Engineer: The surface our antibody Fv covers is a set of beta strands and adjoining loops on pyrimidine/purine nucleoside phosphorylase from Aliivibrio salmonicida.

The target sequence is: MLTVNSYFDESVKSIGFEQNKNAISVGVMLPGSYTFGTNAAEKMTVVTGSLTIKRSSDADWVTFSSGEFFSVEGSSSFDVNVEIETAYLCEYL

The starting design is: VH: EVQLVQSGAEVKKPGSSVKVSCKASGYTFTDYRIHWVRQAPGQGLEWIGEIRTKSGKTNYNQKFKDRATLTVDKSTSTAYMELSSLRSEDTAVYYCARRQESPAGPIGFAIWGQGTLVTVSS VL: DIQMTQSPSSVSASVGDRVTITCKASQGNELQLAWYQQKPGKSPKLLIYAAGRLFSGVPSRFSDSGSGTDFTLTISSLQPEDFATYFCQQYDDSSYTFGGGTKVEIK

Computed backbone of the complex, before any changes:
């Protein structure tokens, strides 16, 4: 089953699906600033563009570019600054 | 800590209006929609509508669109639900709620206000 | 409008019993489904989201199964604190409809 998700007044959209019972999403963020929360831990991979993020445990902002990835702990939140249209892959850990 | 704190209980006469407030804290108010849900005594949950807090755009359950008005005050991070032409069947607990957003997909209504009892009686 | 039909309306069970609650949506394929627990006088509490994912802090005895338009909440071994009313909900971008609720009573 495919799901279509929209966040932050249409500034972020994704398509969710299951692969071997793991939920995965592929999405795009427009330029802007966003705050996401987590319940389960997640792995984020930048497909094209870049994400500058700050997790609750991070001392400073960190930038991830195409092909790079990062993890966010469960039951947490993180801030994202997006300077250009950025595509991502998100997987539950 | 993310919180939604609602105004206190109201007692109203039929034909009047009520305006319930929902003050948000612990997050950027304009990033998330605010939803309103009510529950009549002994009954289930009924979605009233939602408001996009940045633009003020609304989406209502058809049942309520002629009587409900959702608004926000960005300077105080507060959402409001006004229900007009009150009747006894509008007696209910009114909740505000926020959908939690994850890059993997929305998580559902993880954050709820404490509820506001509105009693409509003569 | 998407309609959610939830059954049964109530169930009476003993501690340790397996309890199942069903929810049927009037439309399939793009359903985002959640389950909530509500105790008297309290706000609803999210249990399960995204058609099967357990919310943080929720005991593993709660699970969800289903696909398309048919979904089931299971409590594998009922505990005294599970006395509550349970609601399913569709929470997609344009429609937020709750099921009618199922009251679980402990014998």
């Amino acid at each position: 089953m495919l799901t279509v998700n929209s966040y932050f007044d249409e500034s972020v959209k994704s398509i969710g699906f299951e692969q071997n019972k793991n939920a995965i999403s592929v999405g795009v963020m427009l330029p802007g600033s966003y705050t996401f929360g987590t319940n389960a831990a997640e792995k984020m991979t930048v497909v094209t563009g870049s994400l500058t993020i700050k997790r609750s445990s991070d001392a400073d902002w960190v930038t991830f570019s195409s092909g790079e990835f990062f993890s966010v702990e469960g039951s947490s939140s993180f801030d994202v600054n997006v300077e250009i249209e950025t595509a991502y892959l998100c997987e539950y850990l | 800590e993310v919180q939604l704190v609602q105004s206190g209980a109201e007692v109203k006469k039929p034909g009047s209006s009520v305006k319930v407030s929902c003050k948000a804290s612990g997050y950027t108010f304009t990033d998330y929609r605010i939803h309103w849900v009510r529950q009549a005594p002994g009954q289930g949950l009924e979605w009233i509508g939602e408001i996009r807090t940045k633009s003020g755009k609304t989406n209502y359950n058809q049942k309520f669109k002629d009587r409900a008005t959702l608004t926000v005050d960005k300077s105080t991070s507060t959402a409001y639900m006004e229900l007009s032409s009150l009747r006894s069947e509008d007696t209910a607990v009114y909740y505000c709620a926020r959908r939690q957003e994850s890059p993997a997909g929305p998580i559902g209504f993880a954050i709820w206000g404490q509820g506001t009892l509105v009693t409509v009686s003569s | 409008d998407i309609q959610m039909t939830q059954s049964p309306s109530s169930v009476s069970a003993s501690v340790g019993d397996r309890v199942t609650i069903t929810c049927k949506a009037s439309q399939g394929n793009e359903l985002q489904l959640a389950w909530y627990q509500q105790k008297p006088g309290k706000s609803p509490k999210l249990l399960i989201y995204a058609a099967g994912r357990l919310f943080s802090g929720v005991p593993s005895r709660f699970s969800d199964s289903g696909s398309g338009t048919d979904f089931t909440l299971t409590i594998s071994s009922l505990q005294p604190e599970d006395f509550a009313t349970y609601f399913c909900q569709q929470y997609d971008d344009s429609s937020y409809t709750f099921g009618g609720g199922t009251k679980v009573e402990i014998k």

How does the antibody sit there?

Analyst: Its CDR-H3 loop lies against the strands, CDR-H2 faces the target's acidic D9 and E10, and CDR-L2 meets the loop at N39. Heavy and light chain residues carry H: and L:, target residues have no prefix, and numbering runs sequentially along each chain. Every structure and effect on binding here is computed, reflecting a prediction model's assessment of the interface rather than a measurement.

Engineer: The first step is H:A104L/L:E30P/L:Q32N. H:A104 rests on Y92, L:E30 grazes M1 and L2, and L:Q32 touches T3 and hydrogen-bonds to N5. What happens?

Analyst: Predicted affinity is about unchanged, so the start remains our working design, the best so far. The leucine reaches across A23 to S25, E42 and C90 to Y92, while the shorter asparagine keeps N5 but loses T3. Gains and losses may cancel.

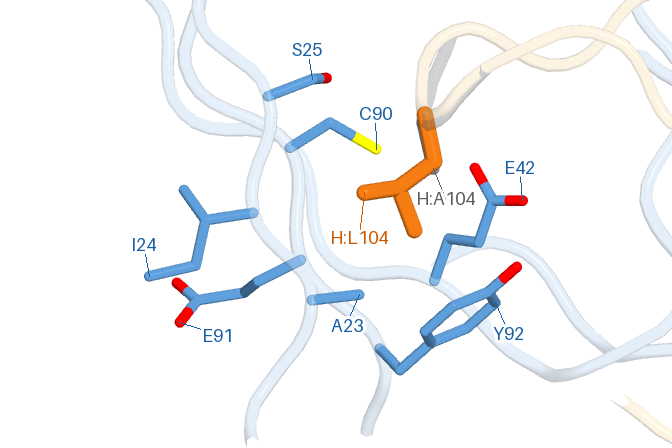
H:A104L beside S25, E42 and Y92, with the old side chain gray, the new one orange and target residues blue. Dashes in these pictures mark polar contacts in a single prediction; the text follows the consensus of the predictions, so the two can differ.

Engineer: What about H:Y32N? The tyrosine lies against F8 and hydrogen-bonds to the T35 backbone.

Analyst: It scores level with the working design and is not kept. Asparagine makes no lasting contact, but H:D31 takes over the bond to T35, which may compensate.

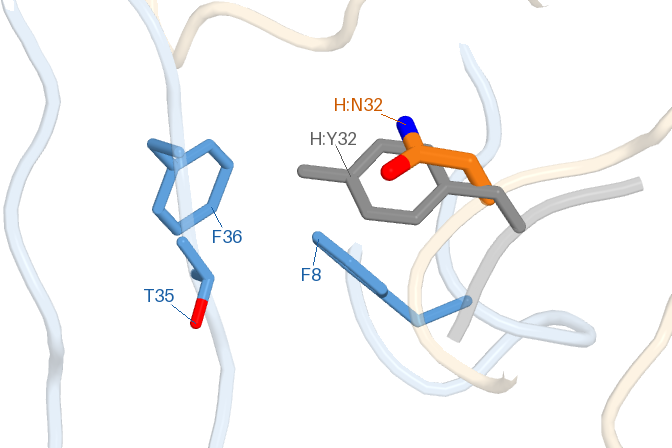
H:Y32N near F8, T35 and F36.

Engineer: Next is H:K54D/H:P106I/L:F55R. The lysine brushes D9, the proline sits against N5 and Y7, and the phenylalanine covers N39.

Analyst: Predicted affinity falls sharply. Aspartate puts a negative charge beside D9, isoleucine loses N5, and arginine hardly reaches N39. Repulsion and poorer packing could both contribute.

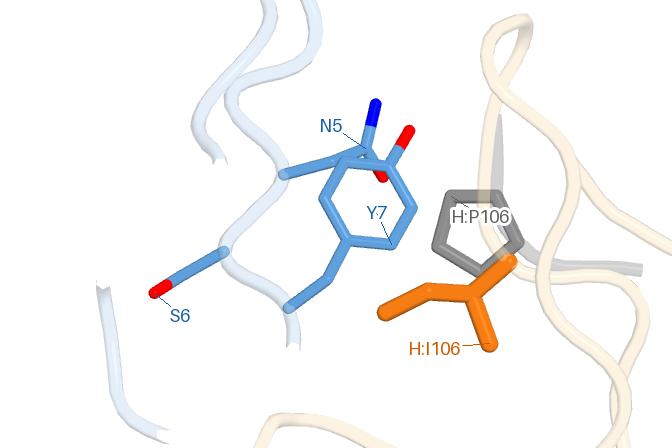
H:P106I beside N5, S6 and Y7.

Engineer: And H:A104L/L:E30P/L:R53Y? Both H:A104 and L:R53 touch Y92, while L:E30 skims M1 and L2.

Analyst: The predicted effect is neutral, and the working design stays. Leucine spreads over the strands, proline meets T3 and tyrosine adds A23. Hydrogen bonds to S6, T35 and S75 disappear elsewhere, possibly offsetting that packing.

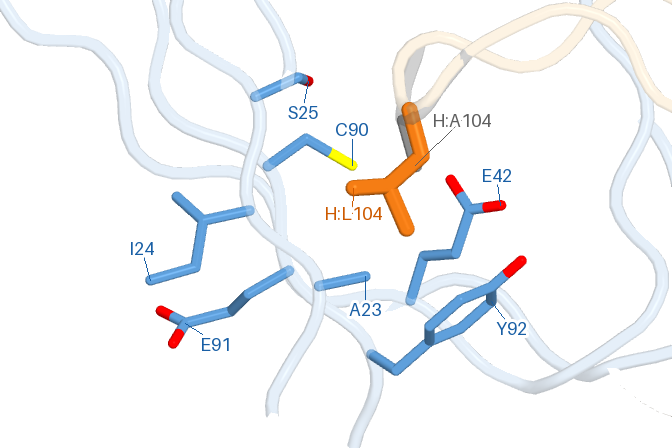
H:A104L among A23, C90 and Y92.

Engineer: What does H:A104V do alone, replacing the alanine on Y92?

Analyst: Predicted affinity holds steady, so alanine stays. Valine touches more of the strands, and its backbone hydrogen-bonds to S25 and E42, but neighboring H:P103 loses Y88. The loop seems to trade one contact for another.

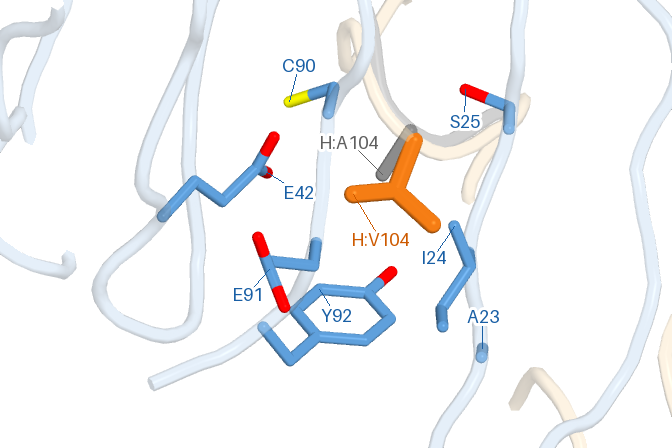
H:A104V with S25, E42 and Y92.

Engineer: Then H:S102T/L:N29S/L:Q32N. The serine hydrogen-bonds to Y7 and E42, L:N29 grazes M1, and L:Q32 contacts T3 and N5.

Analyst: It scores about the same and is set aside. Threonine retains a hydroxyl and preserves serine's bonds while adding packing against E42. L:N32 gives up T3, and L:S29 still only grazes M1.

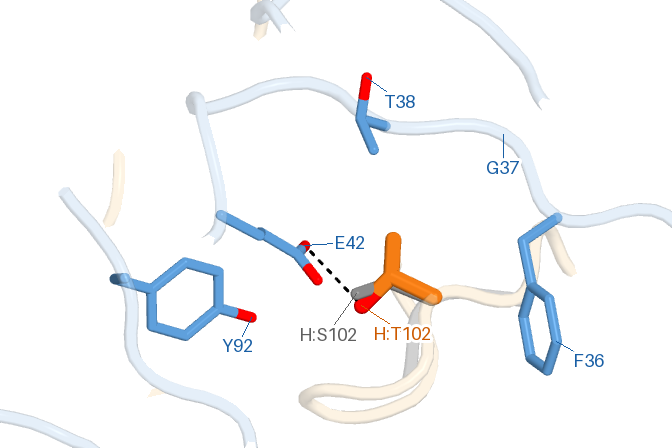
H:S102T near G37, T38 and E42.

Engineer: How about L:L54Y? The leucine's backbone hydrogen-bonds to N39.

Analyst: No real change in affinity is expected, and leucine stays. Tyrosine makes the same backbone bond, so the side chain probably matters little here.

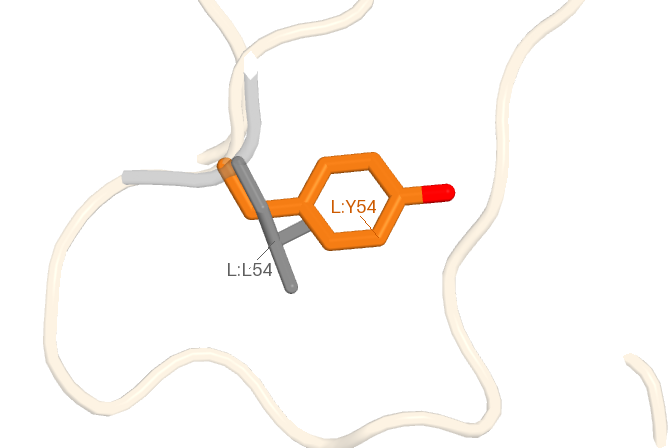
L:L54Y, with no target residue near enough to draw.

Engineer: Consider H:S55E/H:A104V/H:G105W. The serine just reaches D9, the alanine rests on Y92, and the glycine backbone hydrogen-bonds to Y7.

Analyst: This is expected to reduce affinity. Glutamate brings like charge toward D9, and tryptophan meets A23 but loses the Y7 bond. H:P103 also loses its bonds to S25 and Y88. Since valine alone is neutral, the likelier causes are repulsion and bulk in place of a flexible glycine.

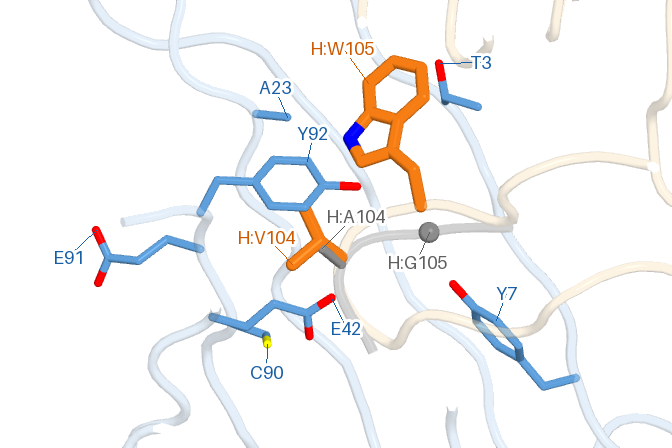
H:A104V/H:G105W near Y7, A23 and Y92.

Engineer: What of H:S102H/H:P103E/L:S56Y? H:S102 bonds to Y7 and E42, and L:S56 to N39 and S75. H:P103 nestles among F36, M44, F78, Y88 and C90.

Analyst: The predicted effect is strongly negative. The antibody can no longer be placed reliably, so there are no contacts to interpret. A charge in proline's largely hydrophobic pocket is a plausible cause, though the other mutations may share the blame.

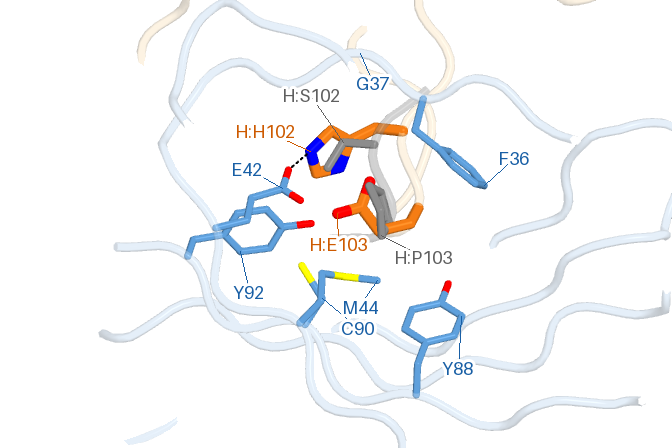
H:S102H/H:P103E with F36, E42, M44 and Y88.

Engineer: Now H:R52D/H:Q100L/L:R53Y. H:R52 forms salt bridges with D9 and E10, H:Q100 brushes G37 and T38, and L:R53 lies on Y92.

Analyst: Predicted affinity probably falls, so it is not adopted. Leucine settles against G37 and tyrosine keeps Y92, but aspartate faces D9 with like charge. That reversal may cost more than a new salt bridge from H:R33 to D9 returns.

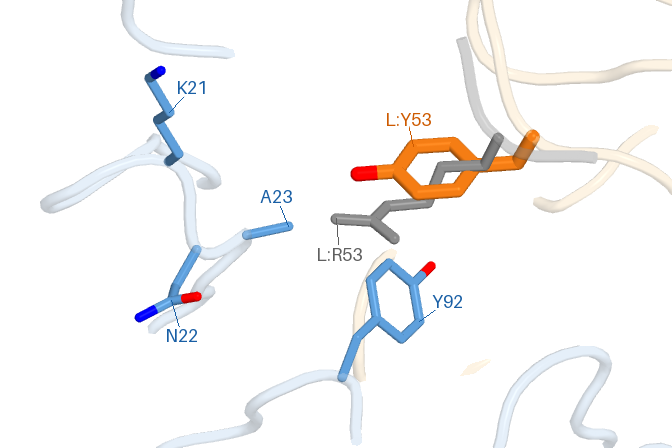
L:R53Y near N22, A23 and Y92.

Engineer: Then H:D31M/H:S102T/H:A104L. The aspartate touches F8, the serine bonds to Y7 and E42, and the alanine contacts Y92.

Analyst: Predicted affinity rises, and this becomes the working design. Methionine spans F8, Y34 and T35, threonine keeps its bonds and adds G37, and leucine covers more of the strands. A flexible nonpolar side chain plausibly suits the aromatic F8 and Y34 better than a carboxylate, but this step cannot divide the credit.

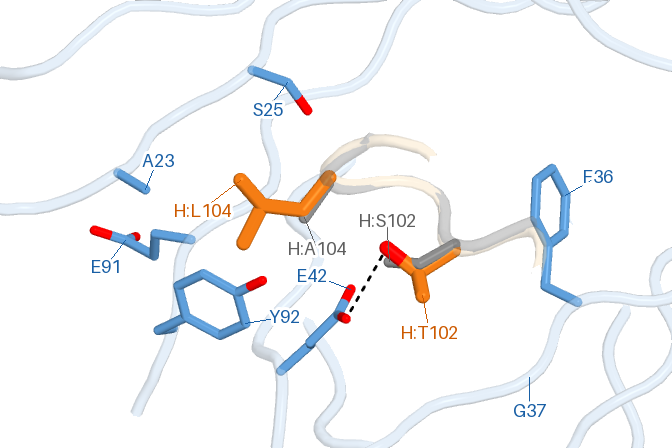
H:S102T/H:A104L beside G37, E42 and Y92.

Engineer: From there, H:L104V? The leucine contacts A23, I24, E42 and C90 to Y92.

Analyst: It scores above the working design and replaces it. Valine keeps that packing and adds backbone hydrogen bonds to S25 and E42, although H:P103 loses Y88. The smaller side chain may seat the backbone better in this setting, but the same bonds bring no predicted gain in the starting design.

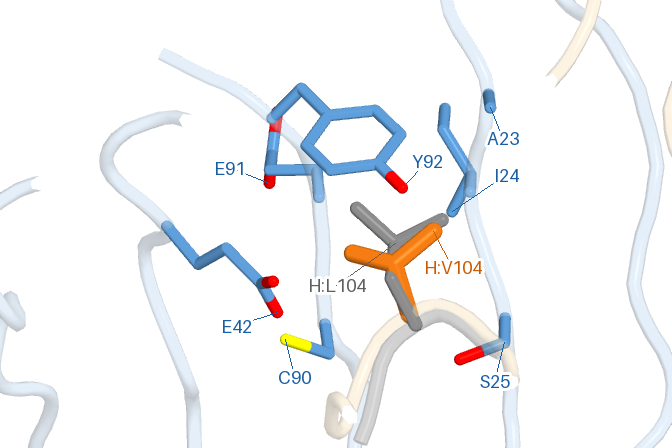
H:L104V among S25, E42 and C90.

Engineer: What about H:M31D/H:R52E/L:Q32Y? The methionine covers F8, Y34 and T35, the arginine now leans on D9, and the glutamine on T3.

Analyst: That scores far below the working design. Aspartate retains only F8, glutamate confronts D9, and CDR-H3 loses backbone bonds to G37 and Y7. Tyrosine gains N5, but lost contacts and repulsion seem to outweigh it.

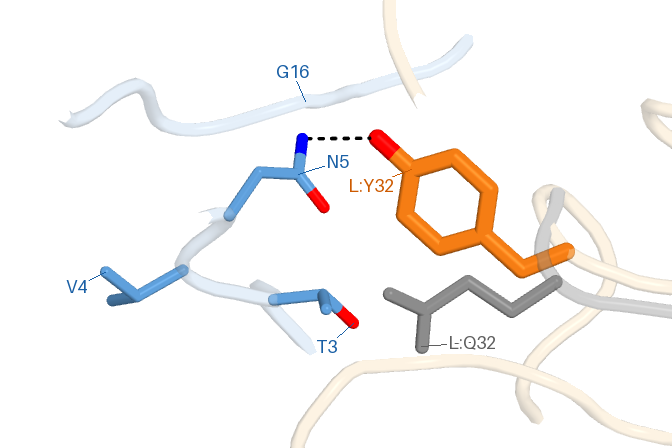
L:Q32Y near T3, N5 and G16.

Engineer: And H:P106T, where the proline lies against N5 and Y7?

Analyst: The predicted effect is negative. Threonine keeps Y7 but loses N5, just as isoleucine does. Proline's ring probably supplies both that contact and a useful restraint on the loop.

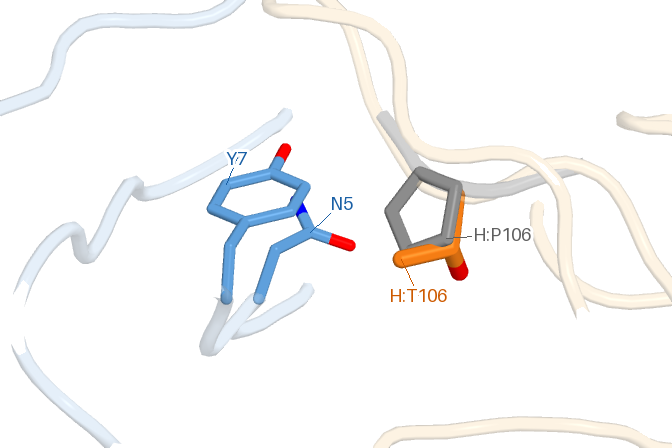
H:P106T beside N5 and Y7.

Engineer: Next, H:V104A/L:Q32Y/L:R53Y. The valine sits among the strands and bonds to S25 and E42, while L:Q32 touches T3 and L:R53 touches Y92.

Analyst: Predicted affinity falls. The tyrosines add hydrogen bonds to N5, N22 and A23, but alanine sheds much of valine's packing and the S25 bond, and H:G105 and H:P106 lose Y7. A looser CDR-H3 may outweigh the light chain's gains.

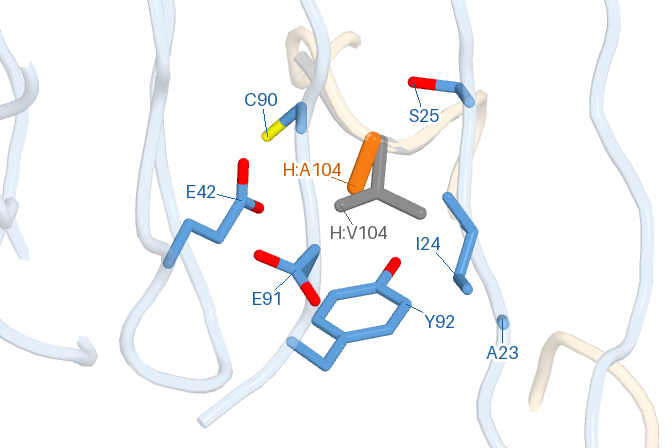
H:V104A with E42, C90 and Y92.

Engineer: What does H:M31S do, given methionine's contacts with F8, Y34 and T35?

Analyst: It is expected to reduce affinity, so methionine stays. Serine only skims F8 and T35. This mutation isolates the position, and suggests that the aromatic patch rewards a longer, nonpolar side chain.

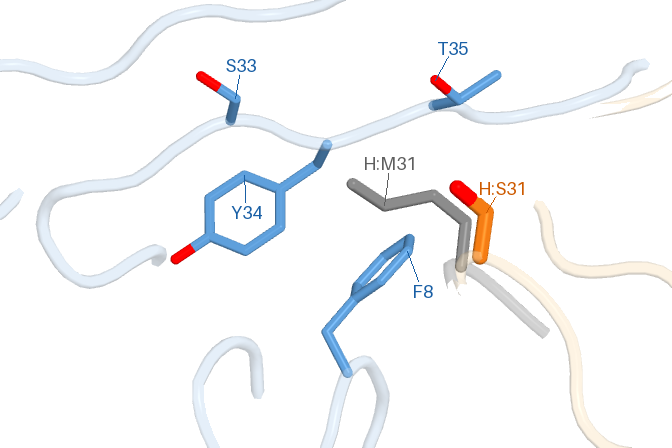
H:M31S near F8, Y34 and T35.

Engineer: Then H:Q100M/H:V104L/L:E30P. The glutamine hydrogen-bonds to the T38 backbone, the valine has its strand packing and bonds to S25 and E42, and L:E30 now lies near E18.

Analyst: The predicted effect is slightly positive, making this the working design. Methionine lies over G37 and T38, leucine trades the S25 bond for packing, and H:P103 regains its Y88 bond. Proline removes a negative charge near E18. Packing or eased repulsion could explain the small gain.

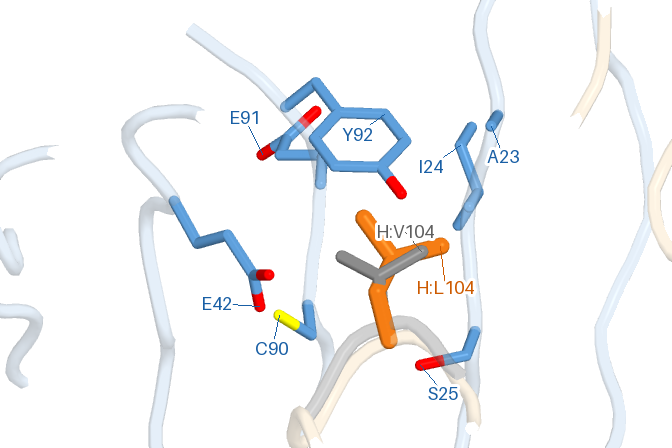
H:V104L beside I24, S25 and E42.

Engineer: How about H:L104A/L:N29S/L:R53Y? The leucine spans A23 to S25, E42 and C90 to Y92, the asparagine touches M1, and the arginine Y92.

Analyst: Predicted affinity is essentially unchanged, and the working design stays. Alanine retains only Y92, serine keeps M1 and tyrosine adds A23. The contacts do not readily explain why losing so much packing costs so little.

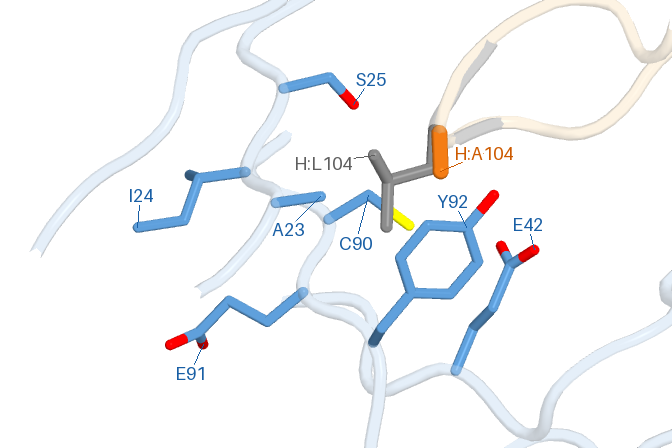
H:L104A among A23, E42 and Y92.

Engineer: Which design is best overall?

Analyst: The one carrying H:D31M/H:Q100M/H:S102T/H:A104L/L:E30P. It scores far above the start, with a confidently predicted interface.

Its sequence is: VH: EVQLVQSGAEVKKPGSSVKVSCKASGYTFTMYRIHWVRQAPGQGLEWIGEIRTKSGKTNYNQKFKDRATLTVDKSTSTAYMELSSLRSEDTAVYYCARRMETPLGPIGFAIWGQGTLVTVSS VL: DIQMTQSPSSVSASVGDRVTITCKASQGNPLQLAWYQQKPGKSPKLLIYAAGRLFSGVPSRFSDSGSGTDFTLTISSLQPEDFATYFCQQYDDSSYTFGGGTKVEIK

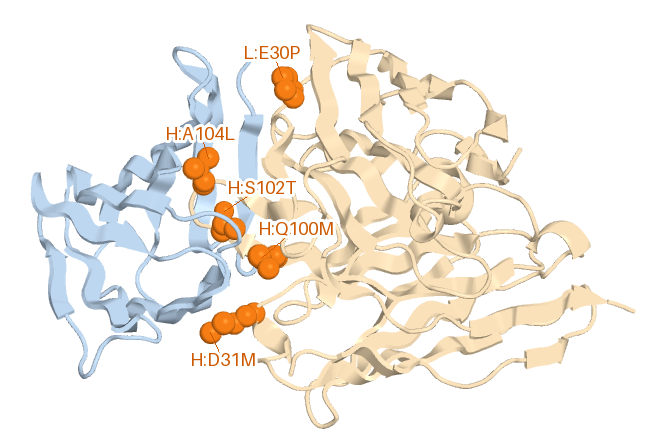
The final complex, with the target pale blue, the binder pale orange and side chains differing from the start as orange spheres.

Engineer: So what does this target want from a binder?

Analyst: The predictions favor a CDR-H3 that holds H:P103 in the hydrophobic pocket around F36, M44 and F78. Around it they favor serine or threonine at H:102 to bond with E42, and glycine at H:105 and proline at H:106 against Y7. The evidence for H:102, H:103 and H:105 comes only from combined mutations. H:104 accepts alanine, valine or leucine, with a preference that seems to depend on the other residues, so more contact there does not assure a gain.

Outside that loop, they favor methionine at H:31 against F8 and Y34, and positive or neutral polar residues, such as H:R52 and H:S55, facing D9 and E10. Methionine at H:100 and proline at L:30 have only slight, shared support. The predictions argue against acidic residues at H:52, H:54 or H:55, charge in the proline pocket, bulk at H:105 and replacing H:P106.